# Designing a minibinder for hydroxymyristoyl-ACP dehydratase

The target is a bacterial hydroxymyristoyl-ACP dehydratase.

Target sequence: MKLNRNLYKIINKETVGEVTTYIITLIPSCVIYAAHFPGMPITPGVCQIQMTKELLEDCLNRTLRISGVKNAKFVSVLTPTDKPIRVSLNKIKQEDNQFKVQAVIADDDTTYAKLSLQTVIA

Starting binder: DNKILKILVKLFLGAAPPEDETEKEILEKLRKIVSAFEEEFGNDEDMEFIREAIKLAKEFLKSQ

Computed backbone of the complex, before any changes:
Amino acid sequence: MKLNRNLYKIINKETVGEVTTYIITLIPSCVIYAAHFPGMPITPGVCQIQMTKELLEDCLNRTLRISGVKNAKFVSVLTPTDKPIRVSLNKIKQEDNQFKVQAVIADDDTTYAKLSLQTVIA
Amino acid sequence: DNKILKILVKLFLGAAPPEDETEKEILEKLRKIVSAFEEEFGNDEDMEFIREAIKLAKEFLKSQ
């Protein structure tokens, strides 16, 4: 199972220069929110990392596995609302069968996370 | 332990450890959410990263 269409859905995808930005919305009825965080739903850091990997897979049209999390800063609590969230994929670099990315999860008002991921072609 | 706990709280609870909660309270919350994640994702081949995070959390919690 993927988190795409279960935890989040993609509204739009934009590429400006070398930065690809996904506009997503979170799905409040997802079992992760409803069953595990009733009353004050929080998007776990592992889900933010997994979502970012799935968006990188979509961007590259490749199946990937996370081989490392170089840096993960969860600066603000990400709650599920109807508000659009941007996931910006920056500095995508390929070295052989590895892809590295720096990602920012944010909206107009708040930065939620900054992630540096290393992946390999699965 | 303290460094690993902080990492696990961010991974499973989505934020830095709450300042108004004791370590015992944080560990209990962590045990509950890790158990729930194992039920949801424990056998999912697409969720290798989440499964590895669950494994780390379970090993840490056993040592507490």

All structures and binding changes described here are computed predictions, not laboratory observations.

## F41Y/E48L

Q: Is F41Y/E48L likely to strengthen binding?

A: Yes, a gain is predicted. In binder helix 2, Y41 keeps the phenylalanine's contacts with target L3 and I32 and also reaches target M1. In helix 3, L48 gives up the glutamate's salt bridge to target R65 and only grazes that residue, so the bridge seems dispensable. Either swap could supply the gain, and both enter the working design.

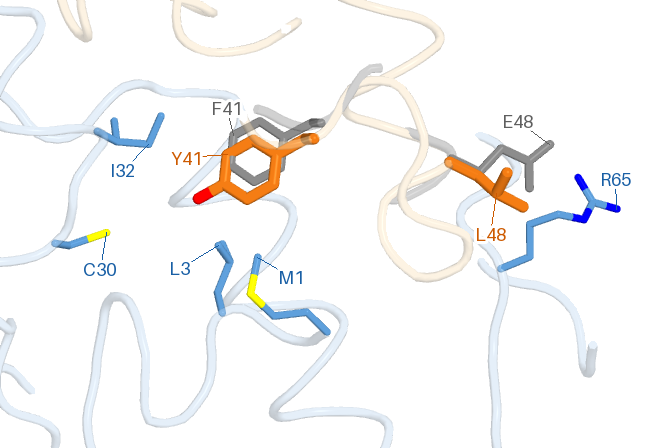
F41Y/E48L near target M1, L3, I32 and R65, with old side chains gray, new ones orange and target residues blue. These views use one predicted model apiece and draw its polar contacts as dashes; the discussion ignores those that don't recur across predictions.

## L11F/F12L/M47V

Q: Is the L11F/F12L/M47V mutant predicted to bind more strongly?

A: No, it appears to bind far more weakly. In helix 1, F11 keeps its backbone hydrogen bonds to target G45 and V46 and adds contact with target I49, V69 and A72, while L12 still meets target V46. The short valine at loop position 47, however, loses target K2 and L3, a plausible cost. The swaps are dropped.

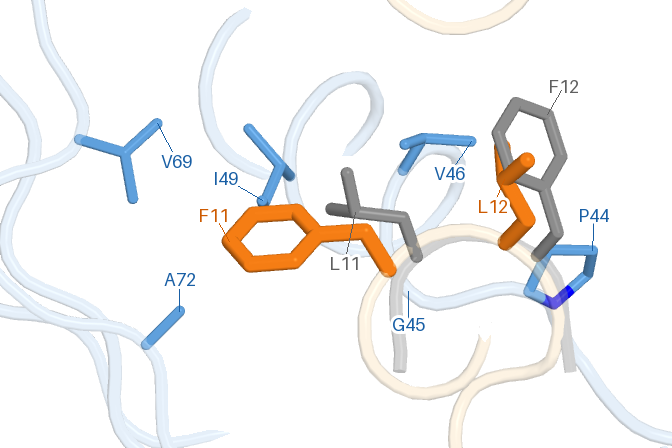
L11F and F12L near target G45, V46, I49, V69 and A72.

## A36H/F37L/E40L

Q: What is the expected binding outcome of A36H/F37L/E40L?

A: Probably improved binding. Along helix 2, H36 settles against target A35, which alanine only brushed. L40 keeps the contact with target V31, a greasy neighbor that should suit leucine better than glutamate. L37 touches target I32, P44 and V46 more lightly than phenylalanine did and leaves target C47, but binder I33 gains target P44 and binder A15 gains target S76 and V77. The binder may simply seat better. All three swaps are carried forward.

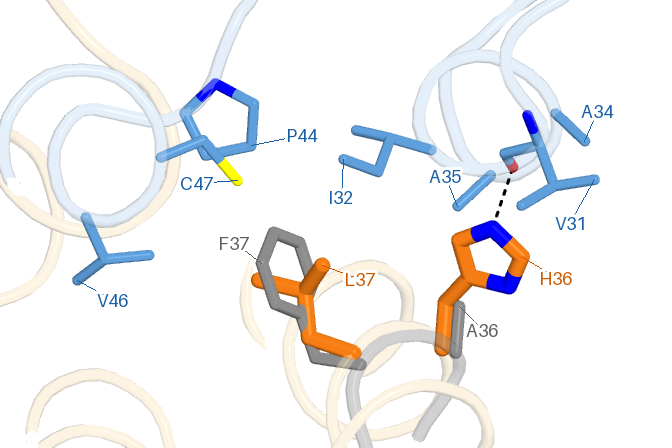
F37L and A36H near target I32, A35, P44, V46 and C47.

## L11M/M47Y

Q: Is L11M/M47Y likely to strengthen binding?

A: No, it is predicted to weaken it. M11 retains the leucine's interactions and adds target I49. Y47 retains the methionine's partners, adds target M1 and hydrogen-bonds to the backbone of target M1, K2 and L3. These richer contacts do not explain the decline, and neither swap is kept.

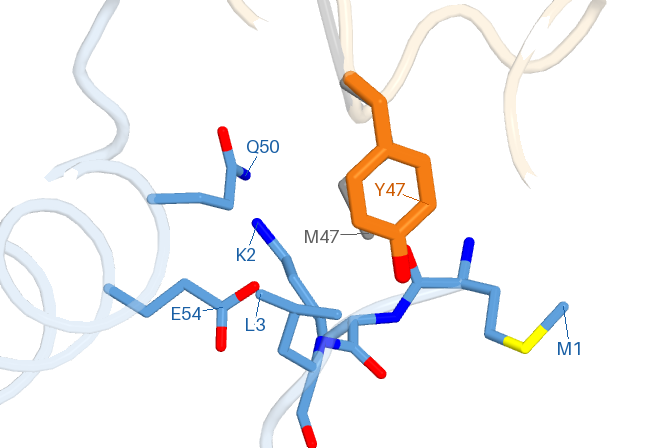
M47Y near target M1, K2, L3 and Q50.

## L11Y/F49S/I50A

Q: Is the L11Y/F49S/I50A mutant predicted to bind more strongly?

A: No, it appears much weaker. In helix 3, F49 covers a hydrophobic patch of target V46, I49, I66 and V69, of which serine reaches only I66. A50 holds target V46 but loses target Q50. Y11 adds target I49, apparently too little to replace the lost nonpolar bulk. The working design stands.

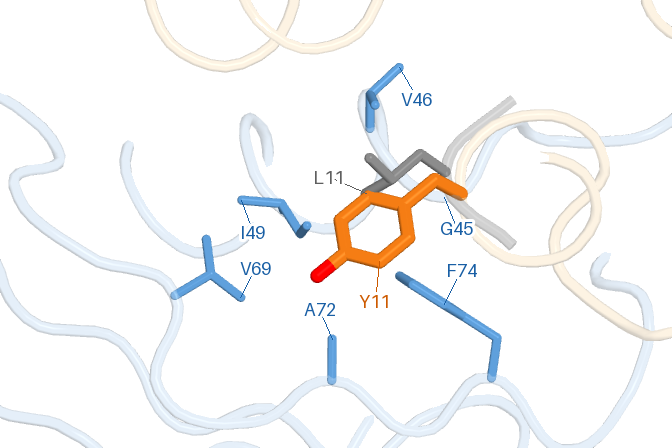
L11Y near target G45, V46, I49 and F74.

## K32W/I50R

Q: What is the expected binding outcome of K32W/I50R?

A: Probably greatly diminished binding, with no reliable bound arrangement to inspect. K32, in helix 2, has no lasting target contact, whereas I50 rests against target V46 and Q50. Forcing a charged arginine into that packed site is the likelier problem, though the tryptophan cannot be cleared. Both are discarded.

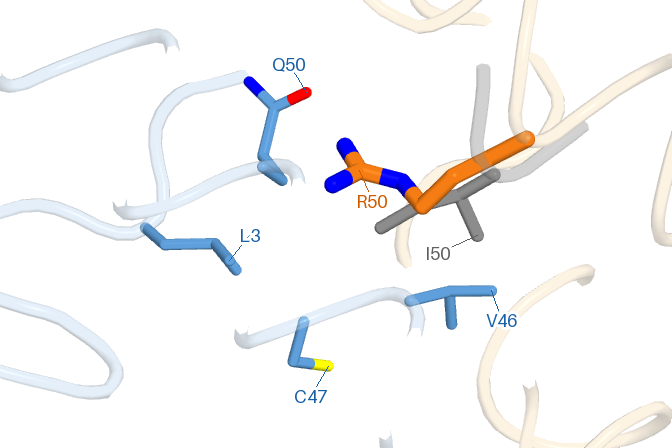
I50R near target V46, C47 and Q50.

## I33F/L37M/M47G

Q: Is I33F/L37M/M47G likely to strengthen binding?

A: No, a large loss is predicted. F33 keeps the isoleucine's partners, target H36 and P44, and M37, like leucine, makes only light contact. Glycine at 47 has no side chain to lay on target K2 and L3 and may also loosen the loop. Binder F12 and A15 lose their packing too. Nothing is carried forward.

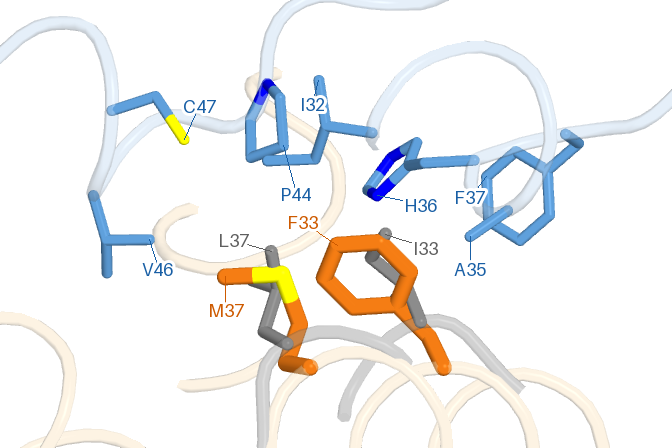
I33F and L37M near target H36, P44, V46 and C47.

## F12Y/K29E/I33T/L37E

Q: Is the F12Y/K29E/I33T/L37E mutant predicted to bind more strongly?

A: No, it appears far weaker, and its placement on the target is uncertain. In the working design, F12 meets target V46, K29 meets target F37, I33 meets target H36 and P44, and L37 skims target I32, P44 and V46. The swaps bring hydroxyls or negative charge to these mostly nonpolar surfaces, where shedding water would be costly. The mutant is set aside.

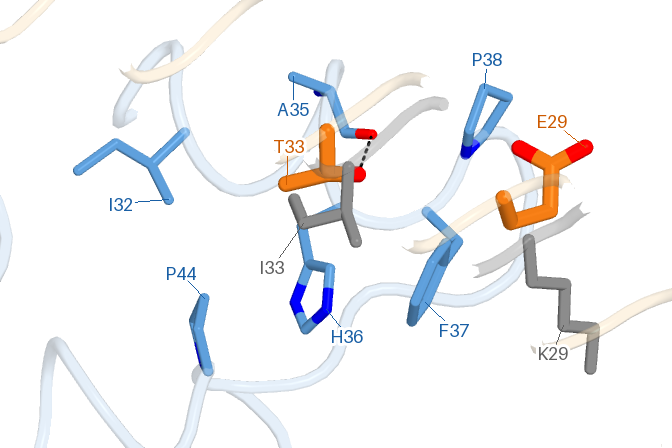
I33T and K29E near target H36, F37 and P44.

## K10G/D20G/I33T/L40I

Q: What is the expected binding outcome of K10G/D20G/I33T/L40I?

A: Probably unchanged binding. T33 trades contact with target P44 for a hydrogen bond to target H36, and I40 adds target I32 to V31. G10 loses most of the lysine's contact with target F74, while loop position 20 has no stable target contact either way. Gains and losses may cancel, but threonine at 33 seems tolerable in this company. The working design stays.

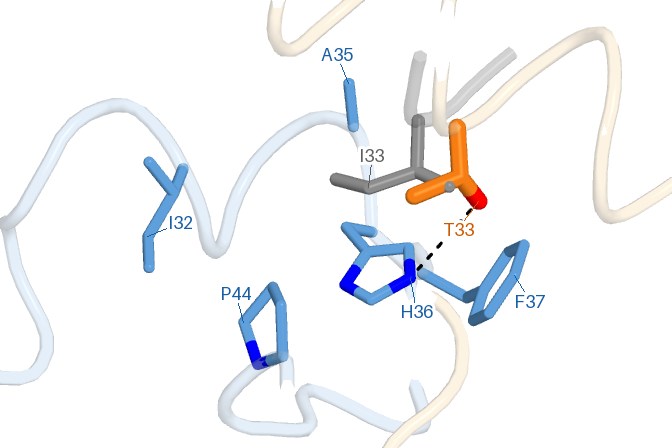
I33T near target H36, F37 and P44.

## D46E/I50Y

Q: Is D46E/I50Y likely to strengthen binding?

A: No, it is predicted to weaken it sharply. Binder loop residue D46 lies against target M1, hydrogen-bonds to its backbone and makes a backbone hydrogen bond to target Q50. E46 loses all of this. Y50 adds hydrogen bonds to target V46 and Q50, but binder M47 slips off target L3, so the large ring may be displacing the loop. Neither swap is adopted.

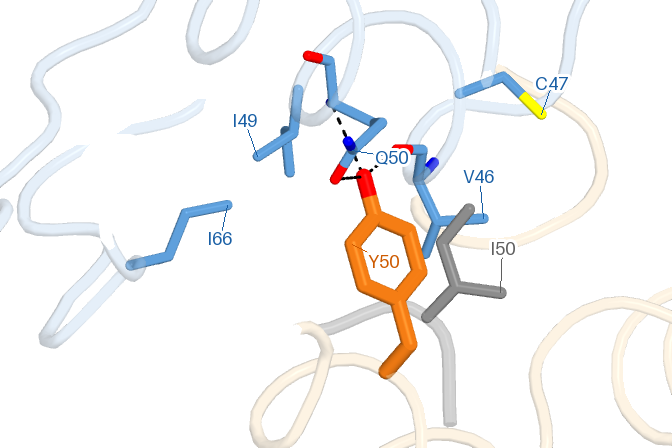
I50Y near target V46, I49 and Q50.

## L13V/A15L/K29L/F49L

Q: Is the L13V/A15L/K29L/F49L mutant predicted to bind more strongly?

A: No, it appears much weaker. V13 sits more firmly on target I42, L15 adds target V75, and L29 adds target H36. Yet L49 loses target V46 and V69, and binder F12 also leaves target V46. Extra contact at the edges seems not to make up for uncovering this central patch. The swaps are dropped.

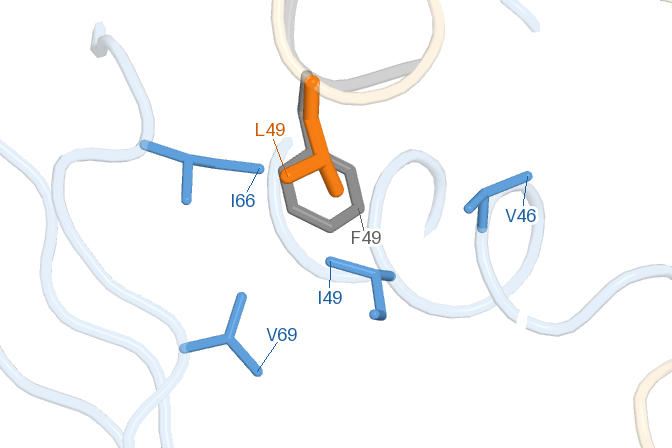
F49L near target V46, I49, I66 and V69.

## F12L/L13K/A15L

Q: What is the expected binding outcome of F12L/L13K/A15L?

A: Probably much poorer binding. L12 still meets target V46, L15 still meets target S76 and V77, and K13 only skims target I42 through G45. Elsewhere, binder K10, K29 and I33 lose target F74, F37 and P44, respectively. That suggests a shifted fit, though the contacts do not show which swap causes it. None is kept.

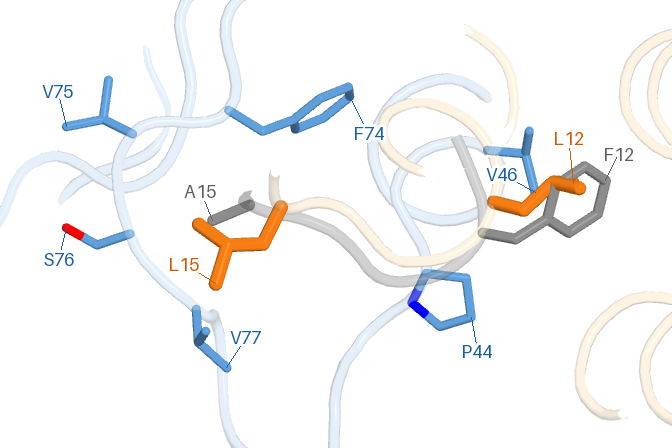
A15L and F12L near target V46, S76 and V77.

## G14H/L37D/D46V

Q: Is G14H/L37D/D46V likely to strengthen binding?

A: No, a steep loss is predicted, and no dependable complex emerges. Binder loop residue G14 lies close to target T43, P44, G45 and F74, where histidine may not fit. D37 brings charge to a nonpolar site, and V46 lacks the aspartate's hydrogen-bonding side chain for target M1. Any of these could matter, and the working design is unchanged.

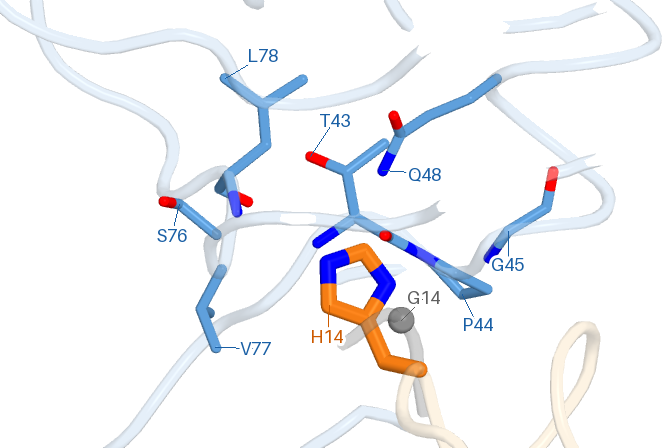
G14H near target T43, P44 and G45.

## K29R/L37K/D46S

Q: Is the K29R/L37K/D46S mutant predicted to bind more strongly?

A: No, it appears far weaker. R29 leaves target F37, and K37 gives up the leucine's light contacts with target I32, P44 and V46. S46 keeps the backbone hydrogen bond to target Q50 but releases target M1. Positive charge seems no more welcome at 37 than negative, although every swap here loses something. All are discarded.

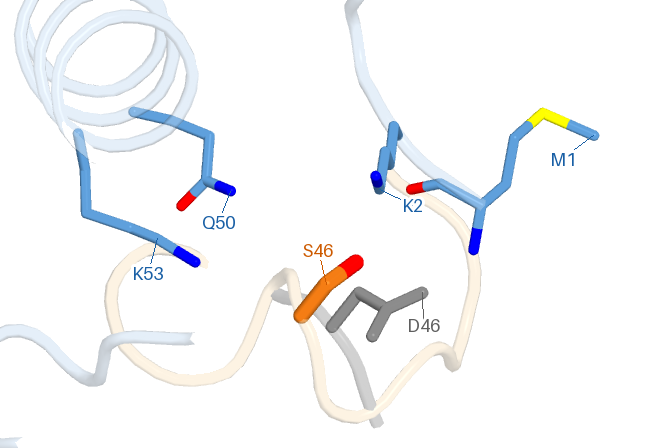
D46S near target M1, K2, Q50 and K53.

## A16R/D44P/F49I

Q: What is the expected binding outcome of A16R/D44P/F49I?

A: Probably greatly diminished binding. Like leucine earlier, I49 meets target I49 and I66 but misses target V46 and V69, suggesting that hydrophobicity without the ring's reach is insufficient. In the loops, P44 loses the aspartate's hydrogen bond to target M1, and R16 loses the alanine's faint contact with target F74. The mutant is not retained.

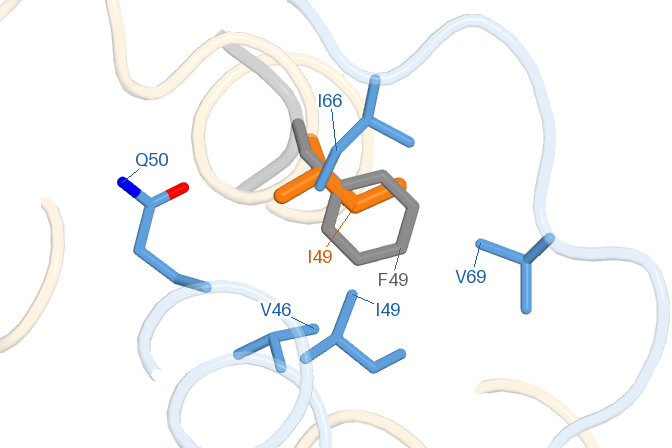
F49I near target V46, I49, I66 and V69.

## H36R/D46E

Q: Is H36R/D46E likely to strengthen binding?

A: No, it is predicted to weaken it. This time E46 preserves the aspartate's interactions with target M1 and Q50. R36 moves from target A35 to target H36 and hydrogen-bonds there, while binder I33 loses that histidine. The arginine may be displacing a useful neighbor, but its effect is not isolated. Both swaps are dropped.

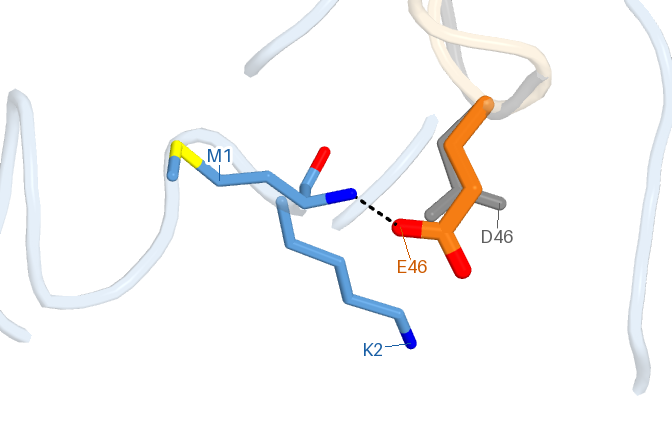
D46E near target M1 and K2.

## K10S/L11R/A15G/A53L

Q: Is the K10S/L11R/A15G/A53L mutant predicted to bind more strongly?

A: No, it appears to bind more weakly. R11 keeps the backbone hydrogen bonds to target G45 and V46 but loses the leucine's packing against V46. G15 leaves target S76 and V77, and S10 only brushes target F74. In helix 3, L53 firms up contact with target V46, seemingly without offsetting these losses. The working design stands.

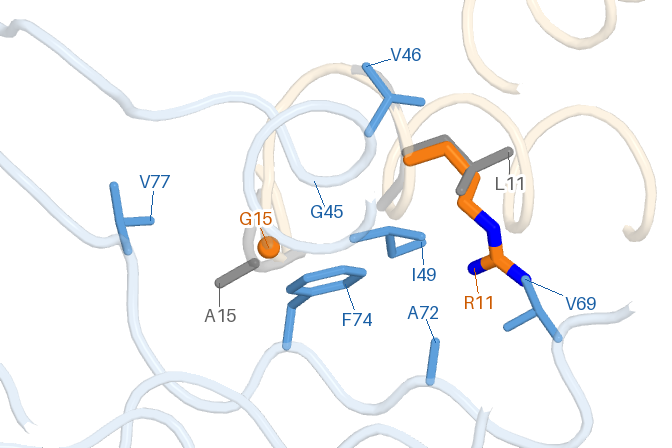
L11R and A15G near target G45, V46, F74 and V77.

## K3E/K10G/A16P/M47F

Q: What is the expected binding outcome of K3E/K10G/A16P/M47F?

A: Probably improved binding. F47 spreads across target M1, K2, L3 and Q50, adding M1 to the methionine's partners. P16 gains target V75 and may stiffen its loop. G10 only skims target G45 and F74, and position 3, in helix 1, has no steady target contact before or after. Binder A15 loses its packing and binder D44 its hydrogen bond to target M1. The ring and proline are plausible contributors, though neither is tested alone. All four swaps join the working design.

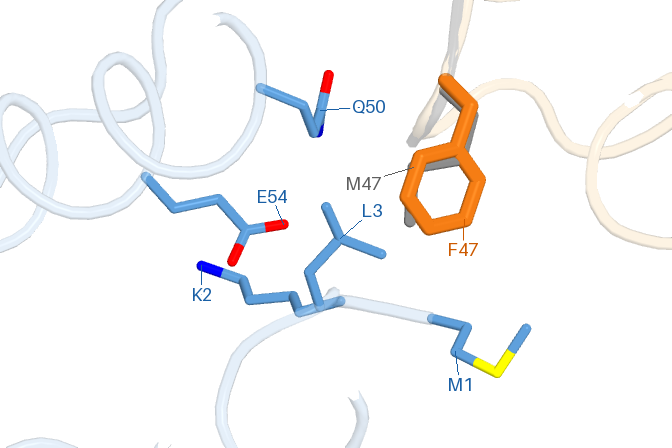
M47F near target M1, K2, L3 and Q50.

## I33D/D46N/F47A

Q: Is I33D/D46N/F47A likely to strengthen binding?

A: No, a large loss is predicted. A47 abandons target M1, K2 and L3 and scarcely reaches target Q50, echoing the earlier small residues here. N46 stays against target M1 but loses the hydrogen bond to it. D33 hydrogen-bonds to target H36 while leaving target P44. Lost packing probably outweighs the new polar contacts, and the swaps are rejected.

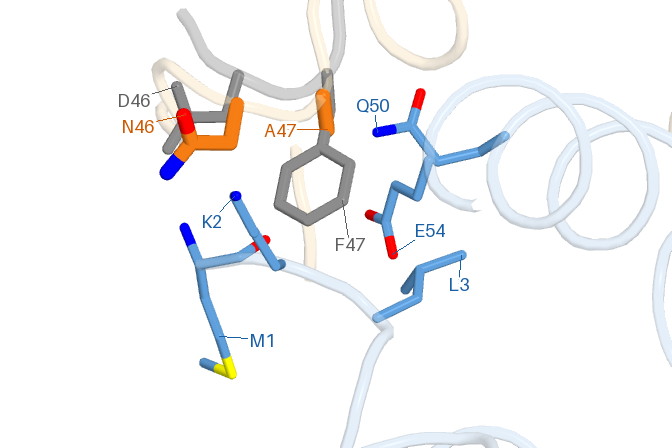
D46N and F47A near target M1, K2, L3 and Q50.

## What this target wants from a binder

The best design carries K3E/K10G/A16P/A36H/F37L/E40L/F41Y/M47F/E48L. It is predicted to bind far better than the starting binder, with a confidently modelled interface.

Final binder: DNEILKILVGLFLGAPPPEDETEKEILEKLRKIVSHLEELYGNDEDFLFIREAIKLAKEFLKSQ

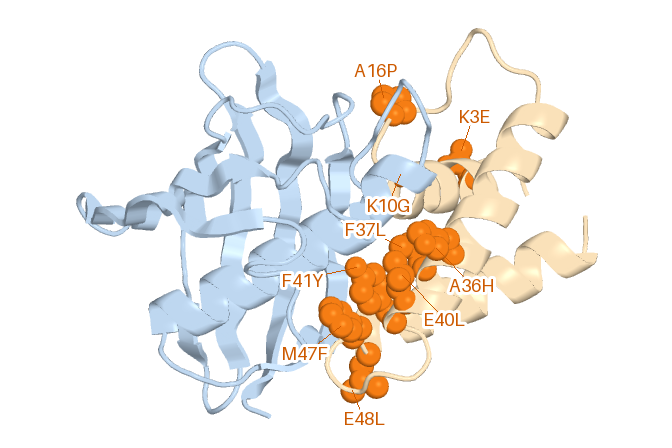
The whole final complex, with the target pale blue, the binder pale orange and side chains that differ from the start as orange spheres.

Because swaps always come in groups, preferences at single positions are inferences. The predictions favor a hydrophobic core around target V46, built from binder L11, F12, F49 and I50, with the backbone of L11 hydrogen-bonded to target G45 and V46. Binder F49 also spans target I49, I66 and V69, and every mutant that replaces it or I50 fares far worse.

At the start of the target chain, the predictions favor aspartate at binder 46 to hydrogen-bond with target M1, and a large nonpolar side chain at 47, phenylalanine in the best design. Along binder helix 2, they favor I33 and H36 against target H36, L37 against target I32 and P44, L40 against target V31, and Y41 against target L3 and I32. At the edges, binder L13 and K29 meet target F37, and binder P16 meets target V75. Neither a lysine at binder 10 nor a salt bridge to target R65 seems necessary.

The predictions argue against small residues at binder 47, loss of the ring at 49, and charge at 11, 37 or 50. They also give little reason to add hydrogen bonds or peripheral contacts at the expense of the central nonpolar packing.